Mutating a minibinder against an ABM domain-containing protein

The target is an ABM domain-containing protein from Leifsonia shinshuensis: MSVIVVMKVPVDVDVFMRTLTERADEYERMQALAQAAGGRSHRYATGDGSGFLIDEWTSVDAFKGFFRRDDVVAFMASVGVDTDAERLILIGDAIDSPDRYDLNPAPATARLATTAAPGGASTAP

The starting binder has 66 residues: SRSRLRIMVIPPGEGGPAWPDAMDRAEAEAAESMDPDDPVYVARRPDDLSPENRALVERVVALARR

This is the structural model for those sequences.
Amino acid sequence: MSVIVVMKVPVDVDVFMRTLTERADEYERMQALAQAAGGRSHRYATGDGSGFLIDEWTSVDAFKGFFRRDDVVAFMASVGVDTDAERLILIGDAIDSPDRYDLNPAPATARLATTAAPGGASTAP
Amino acid sequence: SRSRLRIMVIPPGEGGPAWPDAMDRAEAEAAESMDPDDPVYVARRPDDLSPENRALVERVVALARR
């Protein structure tokens, strides 16, 4: 049974938001690594000087294994996460329900197509 | 059965290399403390939280306990 993970961390929001544009290919690489390690979904939110991730993982062990990687830790620090500050992690069992929906499972596909936009202008490397 | 909410707190200074060990401990404790009457497990001392995170955890716990 998979798990839903919410992680709240202090983040320099200006740095984080800038890196989403300027370093998009690094985020996409992290997404690919996360999916290979058992990540099933991933999205960000911000509020009150904090960053949130809301994820689904195949297991807590898969989540822990990914976020203990040296490259992941270094990446988080580089995008403005305060890795020395306290962070809050909430984990619940993922359940299915008759009212669950992923608004046409296409949004991630459409986002990837938009992010990987032709012309290569957004990422150059 | 009912959903179980696990709340884990990584204290200041343990967010880097040390937090995986803290997660291992919290997961082991959560596995031992499957109490059907308490759907919430908090893996760290609440008094070590910032006021902001303490208030958030207390609200989440209150909602989860009915």

The site centers on the target strand from Arg87 to Asp93, which pairs with the binder's first strand through backbone hydrogen bonds. The binder's first helix lies against a target helix bearing Phe63, Lys64, Phe67 and Arg68, while its second helix reaches target Lys8, Glu86 and Leu88.

All structures and binding changes here are computed, not measured in the lab. Each mutant is made from the best design so far and compared with it, and its mutations are kept only if it does better.

1. For Glu27→Lys, the prediction is a setback. Glu27, in the binder's first helix, forms a salt bridge with target Lys64. Lysine would put two positive charges together, a likely cause, although the mutant has no reliable pose in which to check this.

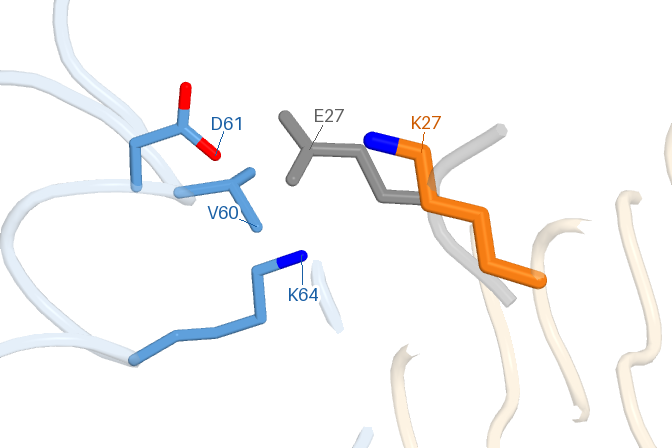
Glu27→Lys near target Val60, Asp61 and Lys64, with the old side chain gray, the new one orange and target residues blue. Here and below, any dashes link polar atoms that lie close in one sampled model; some don't hold up in repeat predictions, and the text doesn't count them.

2. Carrying Trp19→Phe, Tyr41→Met and Leu49→Val, the modelled complex appears more stable than the best design so far. In the first helix, Phe19 gives up tryptophan's hydrogen bond to the backbone of target Phe67, but keeps the packing against target Phe63, Phe67 and Ile89 and adds Lys64. The smaller ring may sit better in this largely hydrophobic patch. Position 41, in the second strand, makes no lasting contact, and loop position 49 only grazes target Glu86. The credit cannot be divided, and all three mutations are carried forward.

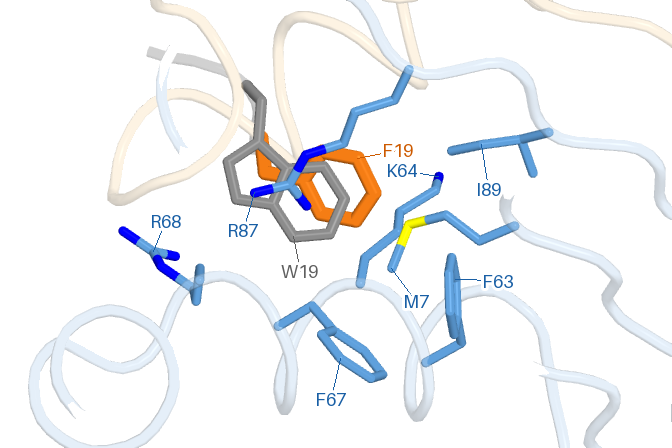
Trp19→Phe among target Phe63, Lys64, Phe67 and Ile89.

3. With Ile7→Val, Val49→Leu and Asn53→Asp, predicted affinity is severely compromised. Asn53, in the second helix, hydrogen-bonds to both target Lys8 and Glu86. Aspartate makes a salt bridge with the lysine but brings negative charge close to the glutamate, and binder Ser50 loses its hydrogen bonds to that same residue. Positions 7 and 49 make only glancing contacts before and after, so the charge is the main suspect.

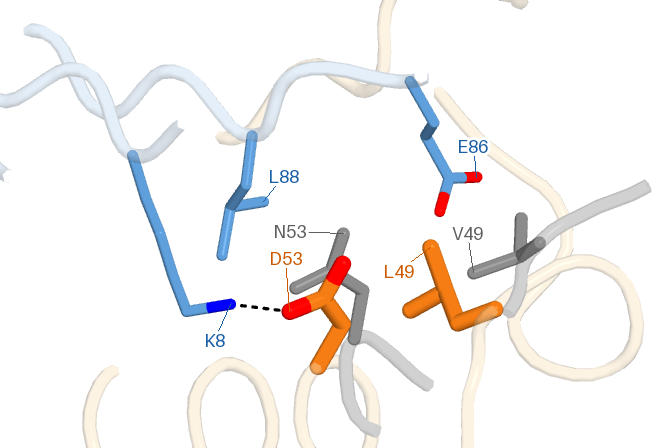
Asn53→Asp and Val49→Leu near target Lys8, Glu86 and Leu88.

4. Met8→Phe with Val60→Ile comes out as a predicted improvement. In the first strand, Phe8 keeps the backbone bond to target Ile89 and rests on Ile91, though it loses methionine's packing against Ile89. In the second helix, the longer Ile60 reaches target Leu90, which valine did not steadily touch. Either could help cover the strand's hydrophobic side chains, and both are kept.

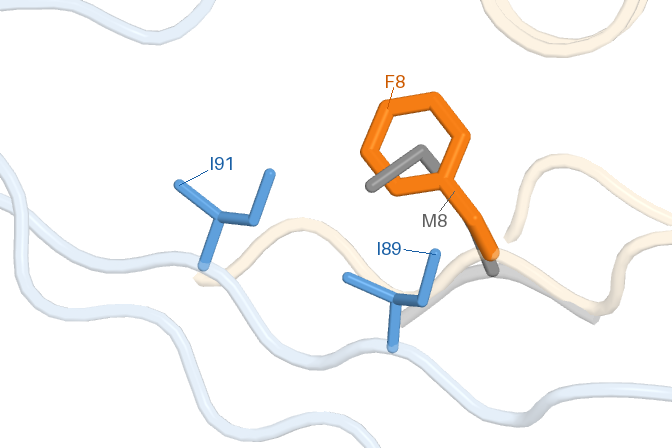
Met8→Phe beside target Ile89 and Ile91.

5. With Arg44→Met alone, the computed complex looks more stable. Neither side chain at this loop position holds a contact with the target. Binder Met23 now packs against target Ile89, but that does not really explain the gain, which may be indirect. Met44 joins the best design so far.

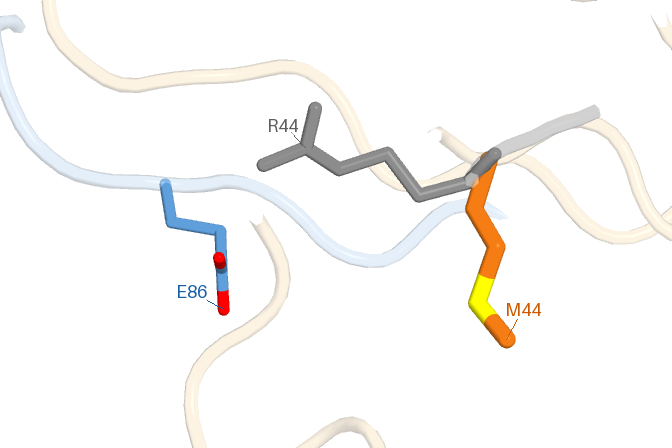
Arg44→Met, shown with target Glu86.

6. For Ile7→Val and Phe8→Tyr, both in the first strand, expected affinity falls. Val7 still touches target Leu90, and Tyr8 keeps the backbone bond while packing against target Ile89 as well as Ile91. Elsewhere, binder Gly15 loses its hydrogen bond to target Arg87. Less hydrophobic bulk at 7, or a hydroxyl near the isoleucines, might be unfavorable, but the contacts give no clear answer.

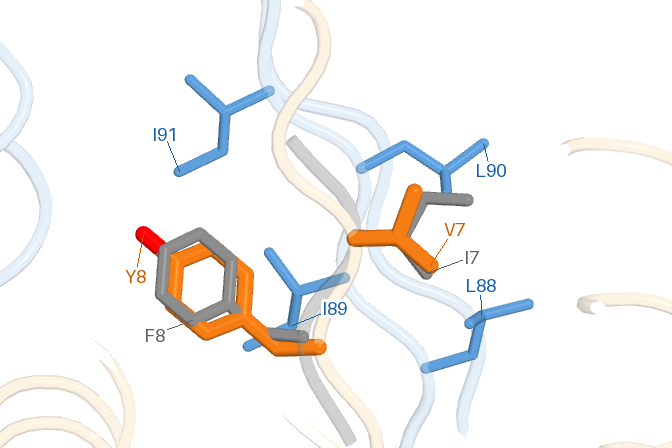
Phe8→Tyr and Ile7→Val along target Leu88, Ile89, Leu90 and Ile91.

7. Val9→Leu, Pro11→Ala and Asp48→Asn add up to a large predicted setback. In the strand, Leu9 adds target Leu88 to its contact with Glu86. Ala11, in the following loop, now rests on that glutamate, which binder residue 48 still only brushes. However, binder Gly13 and Gly15 lose their backbone bonds to target Asp84 and Arg87. Removing the proline may loosen the loop, though that change is not tested alone.

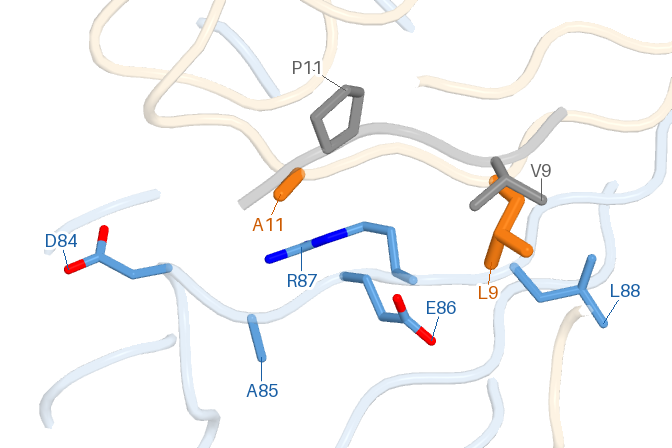
Val9→Leu and Pro11→Ala beside the target segment from Asp84 to Leu88.

8. Carrying Ile7→Val, Asp48→Glu and Asn53→Arg, the complex is predicted to be much less stable. Arg53 mirrors the aspartate: it forms a salt bridge with target Glu86 but sits close to the like-charged Lys8. Binder Ser50 loses a hydrogen bond to target Glu86, while contacts at 7 and 48 hardly change. A neutral amide may suit position 53 because it can bond to both opposite charges and repel neither.

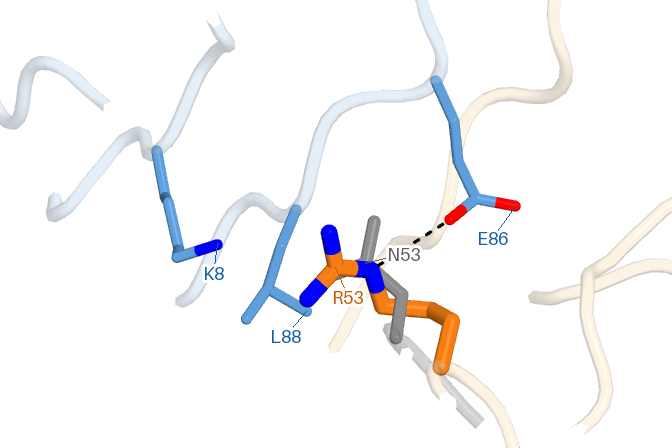
Asn53→Arg near target Lys8, Glu86 and Leu88.

9. With Phe8→Tyr and Asn53→Glu, computed affinity drops sharply. Tyr8 again packs against target Ile89 and Ile91. Glu53, like aspartate, pairs with target Lys8 at the price of approaching Glu86, and binder Glu52 loses its own salt bridge to that lysine. Mutant 6 also had Tyr8 and suffered less, which points toward Glu53.

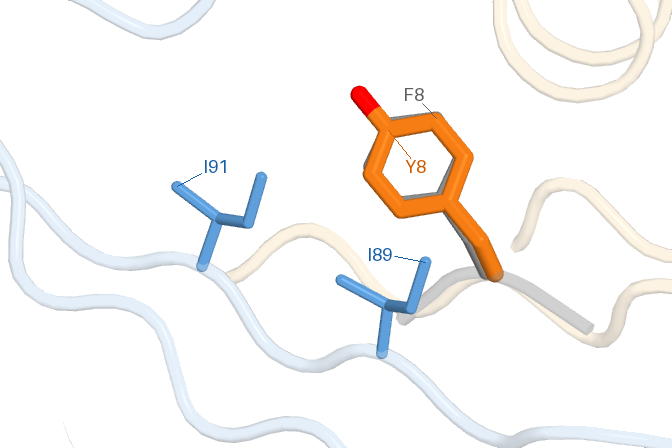
Phe8→Tyr next to target Ile89 and Ile91.

10. For Gly16→Phe, Pro20→Glu and Asp48→Lys, the prediction is a major setback. Loop residue Gly16 scarcely meets the target, whereas phenylalanine contacts target Met7, Phe67, Val73, Met76, Thr83 and Arg87. Glu20, in the first helix, keeps proline's packing against target Lys64 and Arg68 and adds a salt bridge to the arginine. Lys48 remains peripheral. These richer contacts do not explain the result; replacing glycine and proline may cost the binder its preferred backbone shape.

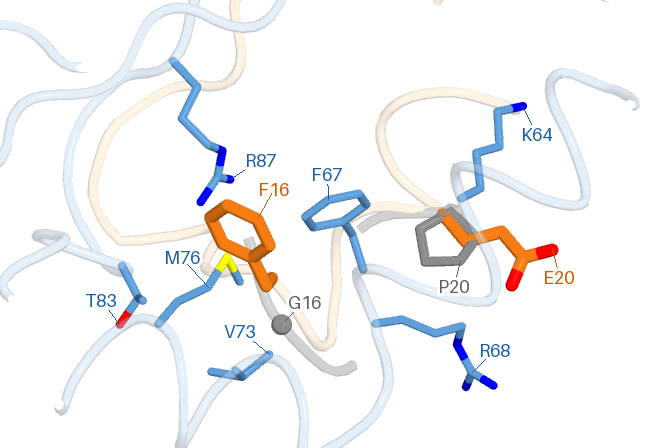
Gly16→Phe and Pro20→Glu with target Lys64, Phe67, Arg68, Val73, Met76, Thr83 and Arg87.

11. With Gly16→Ser alone, the modelled complex appears less stable. Serine touches target Val73 and Thr83, makes a backbone bond to Thr83 and hydrogen-bonds to Arg87, but binder Gly15 loses its own bond to that arginine. Since even a small side chain is unfavorable, the loop probably benefits from glycine's conformational freedom.

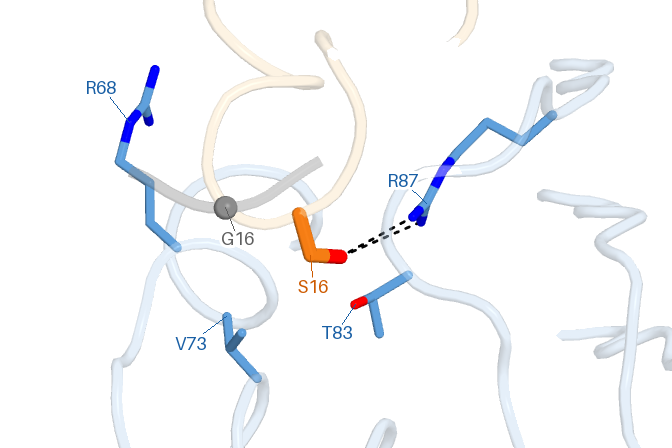
Gly16→Ser near target Arg68, Val73, Thr83 and Arg87.

12. For Phe19→Tyr, Ser50→Leu and Leu56→Phe, predicted affinity is badly compromised. Tyr19 leaves target Lys64 and reaches Met7 and Arg87, bringing a hydroxyl into a mostly nonpolar patch. In the loop, Leu50 keeps the backbone bond to target Glu86 but cannot supply serine's side-chain bond. In the second helix, Phe56 trades target Lys8 for Leu90, which binder Ile60 no longer packs against. Any of the three could contribute.

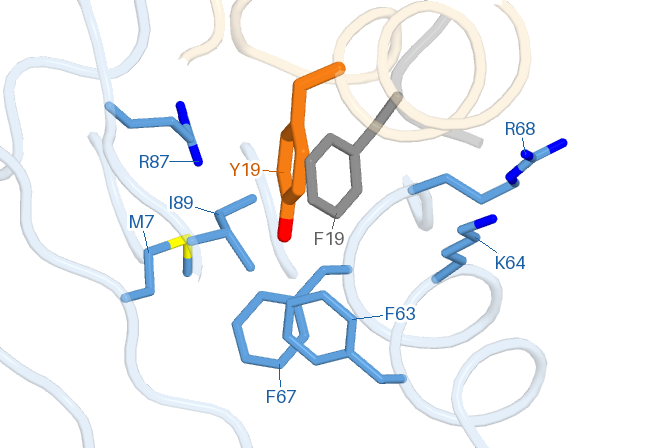
Phe19→Tyr among target Met7, Phe63, Phe67, Arg87 and Ile89.

13. Val49→Ala is predicted to be a neutral change. Both side chains merely skim target Glu86, so this loop position seems to contribute little. Binder Glu52 loses its salt bridge with target Lys8 at no evident cost, suggesting that this pair is dispensable. Val49 stays.

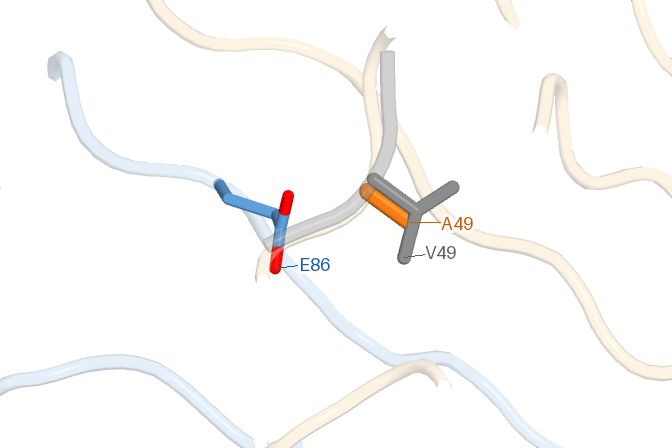
Val49→Ala near target Glu86.

14. Carrying Gly15→Val, Pro20→Leu and Met23→Glu, the computed complex looks far less stable. Val15 loses the loop's backbone bond to target Arg87, while Leu20 keeps proline's contacts. In the first helix, Met23 packs against target Phe63, Lys64 and Ile89, but glutamate retains only Lys64, with no salt bridge. A carboxylate is probably a poor replacement on this hydrophobic surface, though the loop change may matter too.

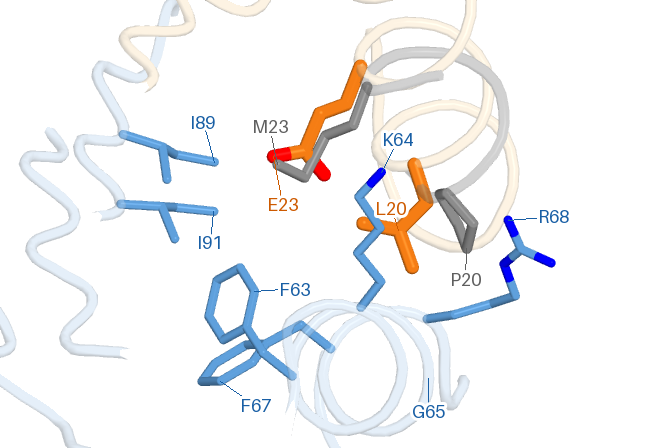
Met23→Glu and Pro20→Leu facing target Phe63, Lys64, Arg68 and Ile89.

15. With Asn53→Asp and Ile60→Val, expected affinity is greatly reduced. Asp53 again gains a salt bridge to target Lys8 while crowding the negative Glu86, and binder Glu52 and Leu56 both lose hold of that lysine. Val60 hardly reaches target Leu90. The second helix thus seems to suffer at both its polar and its hydrophobic contacts.

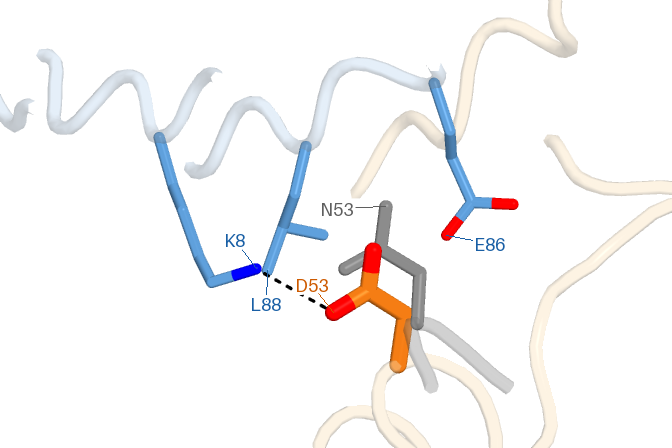
Asn53→Asp with target Lys8, Glu86 and Leu88.

16. Ser3→Trp, Pro12→Trp and Glu52→Asn together give a large predicted setback. Near the N-terminus, Ser3 hydrogen-bonds to target Asp93, while tryptophan finds no stable contact. Trp12 rests on target Ala85 instead of Glu86, and binder Gly15 loses its bond to target Arg87. Asn52, in the second helix, gives up the salt bridge to target Lys8. Mutant 13 tolerated losing that bridge, so the tryptophans are the likelier cause.

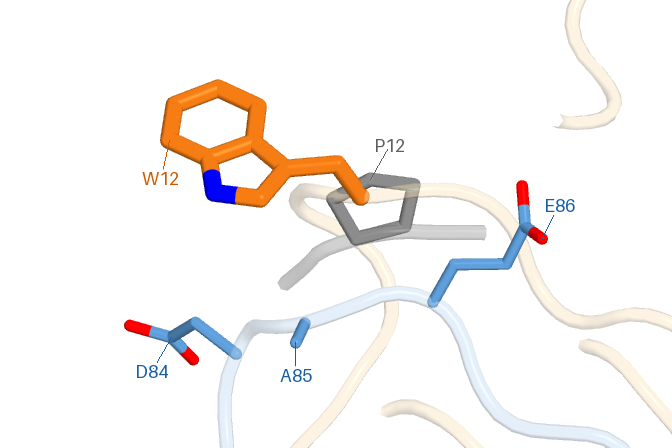
Pro12→Trp beside target Asp84, Ala85 and Glu86.

17. With Phe8→Tyr, Ile10→Asp and Pro12→Gly, the modelled complex appears much less stable. Tyr8 now packs against target Ile89 instead of Ile91. Asp10 keeps the backbone bond to target Arg87 and adds a salt bridge to it, while Gly12 largely loses proline's contact with target Glu86. Aspartate is a poor strand former and glycine is flexible, so together they may unsettle the pairing.

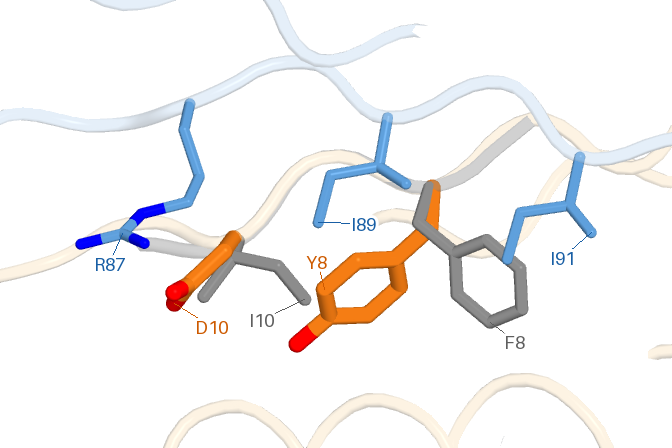
Phe8→Tyr and Ile10→Asp alongside target Arg87, Ile89 and Ile91.

18. For Pro11→Gly, Phe19→Asp and Val49→Lys, predicted affinity falls steeply. Asp19 loses all of the ring's packing against target Phe63, Lys64, Phe67 and Ile89, plausibly removing the helix's hydrophobic anchor. Gly11 stays marginal, and Lys49 has no sustained contact. As with Ala11, binder Gly13 loses its backbone bond to target Asp84, again suggesting that proline shapes the loop.

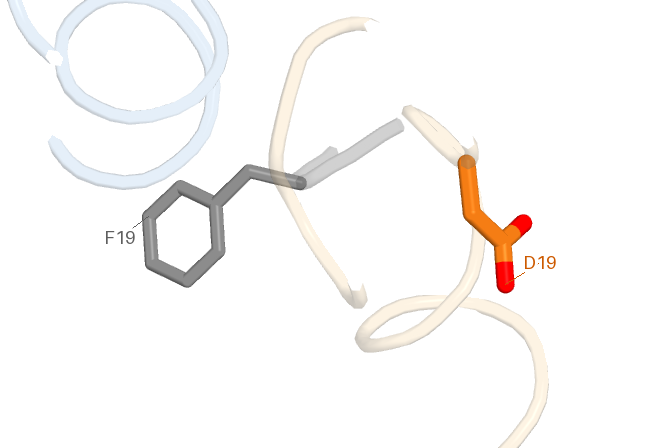
Phe19→Asp, with the old binder laid onto the new pose and no target residue near enough to draw.

19. For Ile7→Asp, Pro12→Tyr and Gly15→Pro, the prediction is a severe setback. The mutant cannot be placed with confidence, so its contacts are unknown. Aspartate would put charge where Ile7 meets target Leu90, tyrosine replaces the proline resting on target Glu86, and Pro15 would constrain the backbone that bonds to target Arg87.

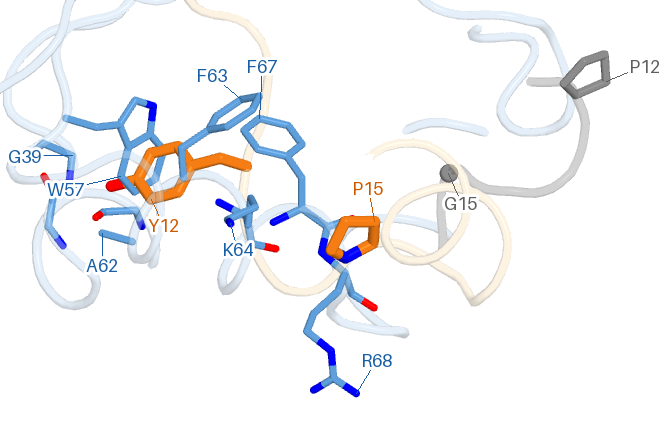
Pro12→Tyr and Gly15→Pro, with the mutant laid onto the earlier design's pose and target Phe63, Lys64, Phe67 and Arg68 among the residues drawn.

The best design overall is mutant 5, which carries Met8→Phe, Trp19→Phe, Tyr41→Met, Arg44→Met, Leu49→Val and Val60→Ile. It is predicted to bind far better than the starting design, with a confidently modelled interface. Its sequence is: SRSRLRIFVIPPGEGGPAFPDAMDRAEAEAAESMDPDDPVMVAMRPDDVSPENRALVERIVALARR

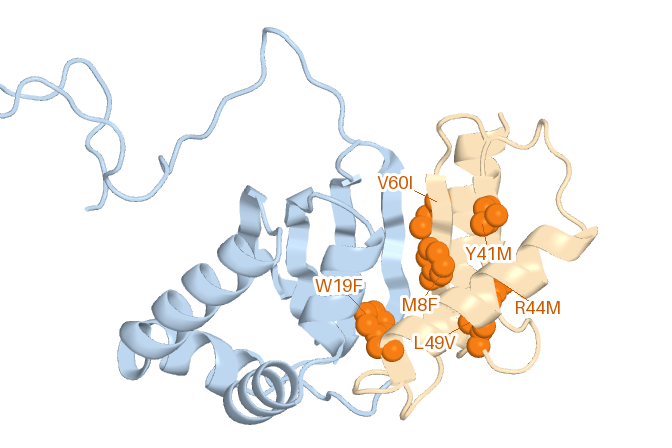
The final complex, with the target pale blue, the binder pale orange and the side chains that differ from the start as orange spheres.

The predictions favor a binder that pairs with the target strand, with backbone bonds from binder positions 6, 8 and 10 to target Ile91, Ile89 and Arg87. They favor hydrophobic side chains around that pairing: Phe8 on target Ile91, Ile7 and Ile60 on target Leu90, and Leu56 on target Leu88. Against target Phe63 and Ile89, they favor binder Phe19 and Met23, with acidic Asp24 facing target Lys64. Around target Lys8 and Glu86, neutral hydrogen bonders, Asn53 and Ser50, fare best, and binder Ser3 meets target Asp93. Binder Met44 is favored for reasons that remain unclear.

The predictions argue against lysine at binder position 27, either charge at 53, acids at 19 and 23, and replacing the prolines and glycines tested between positions 11 and 20. Most of these warnings come from combined mutations, and only Lys27 and Ser16 are shown to be unfavorable alone. An added contact or salt bridge repeatedly fails to improve predicted binding when it comes with a nearby like charge or a disturbed loop.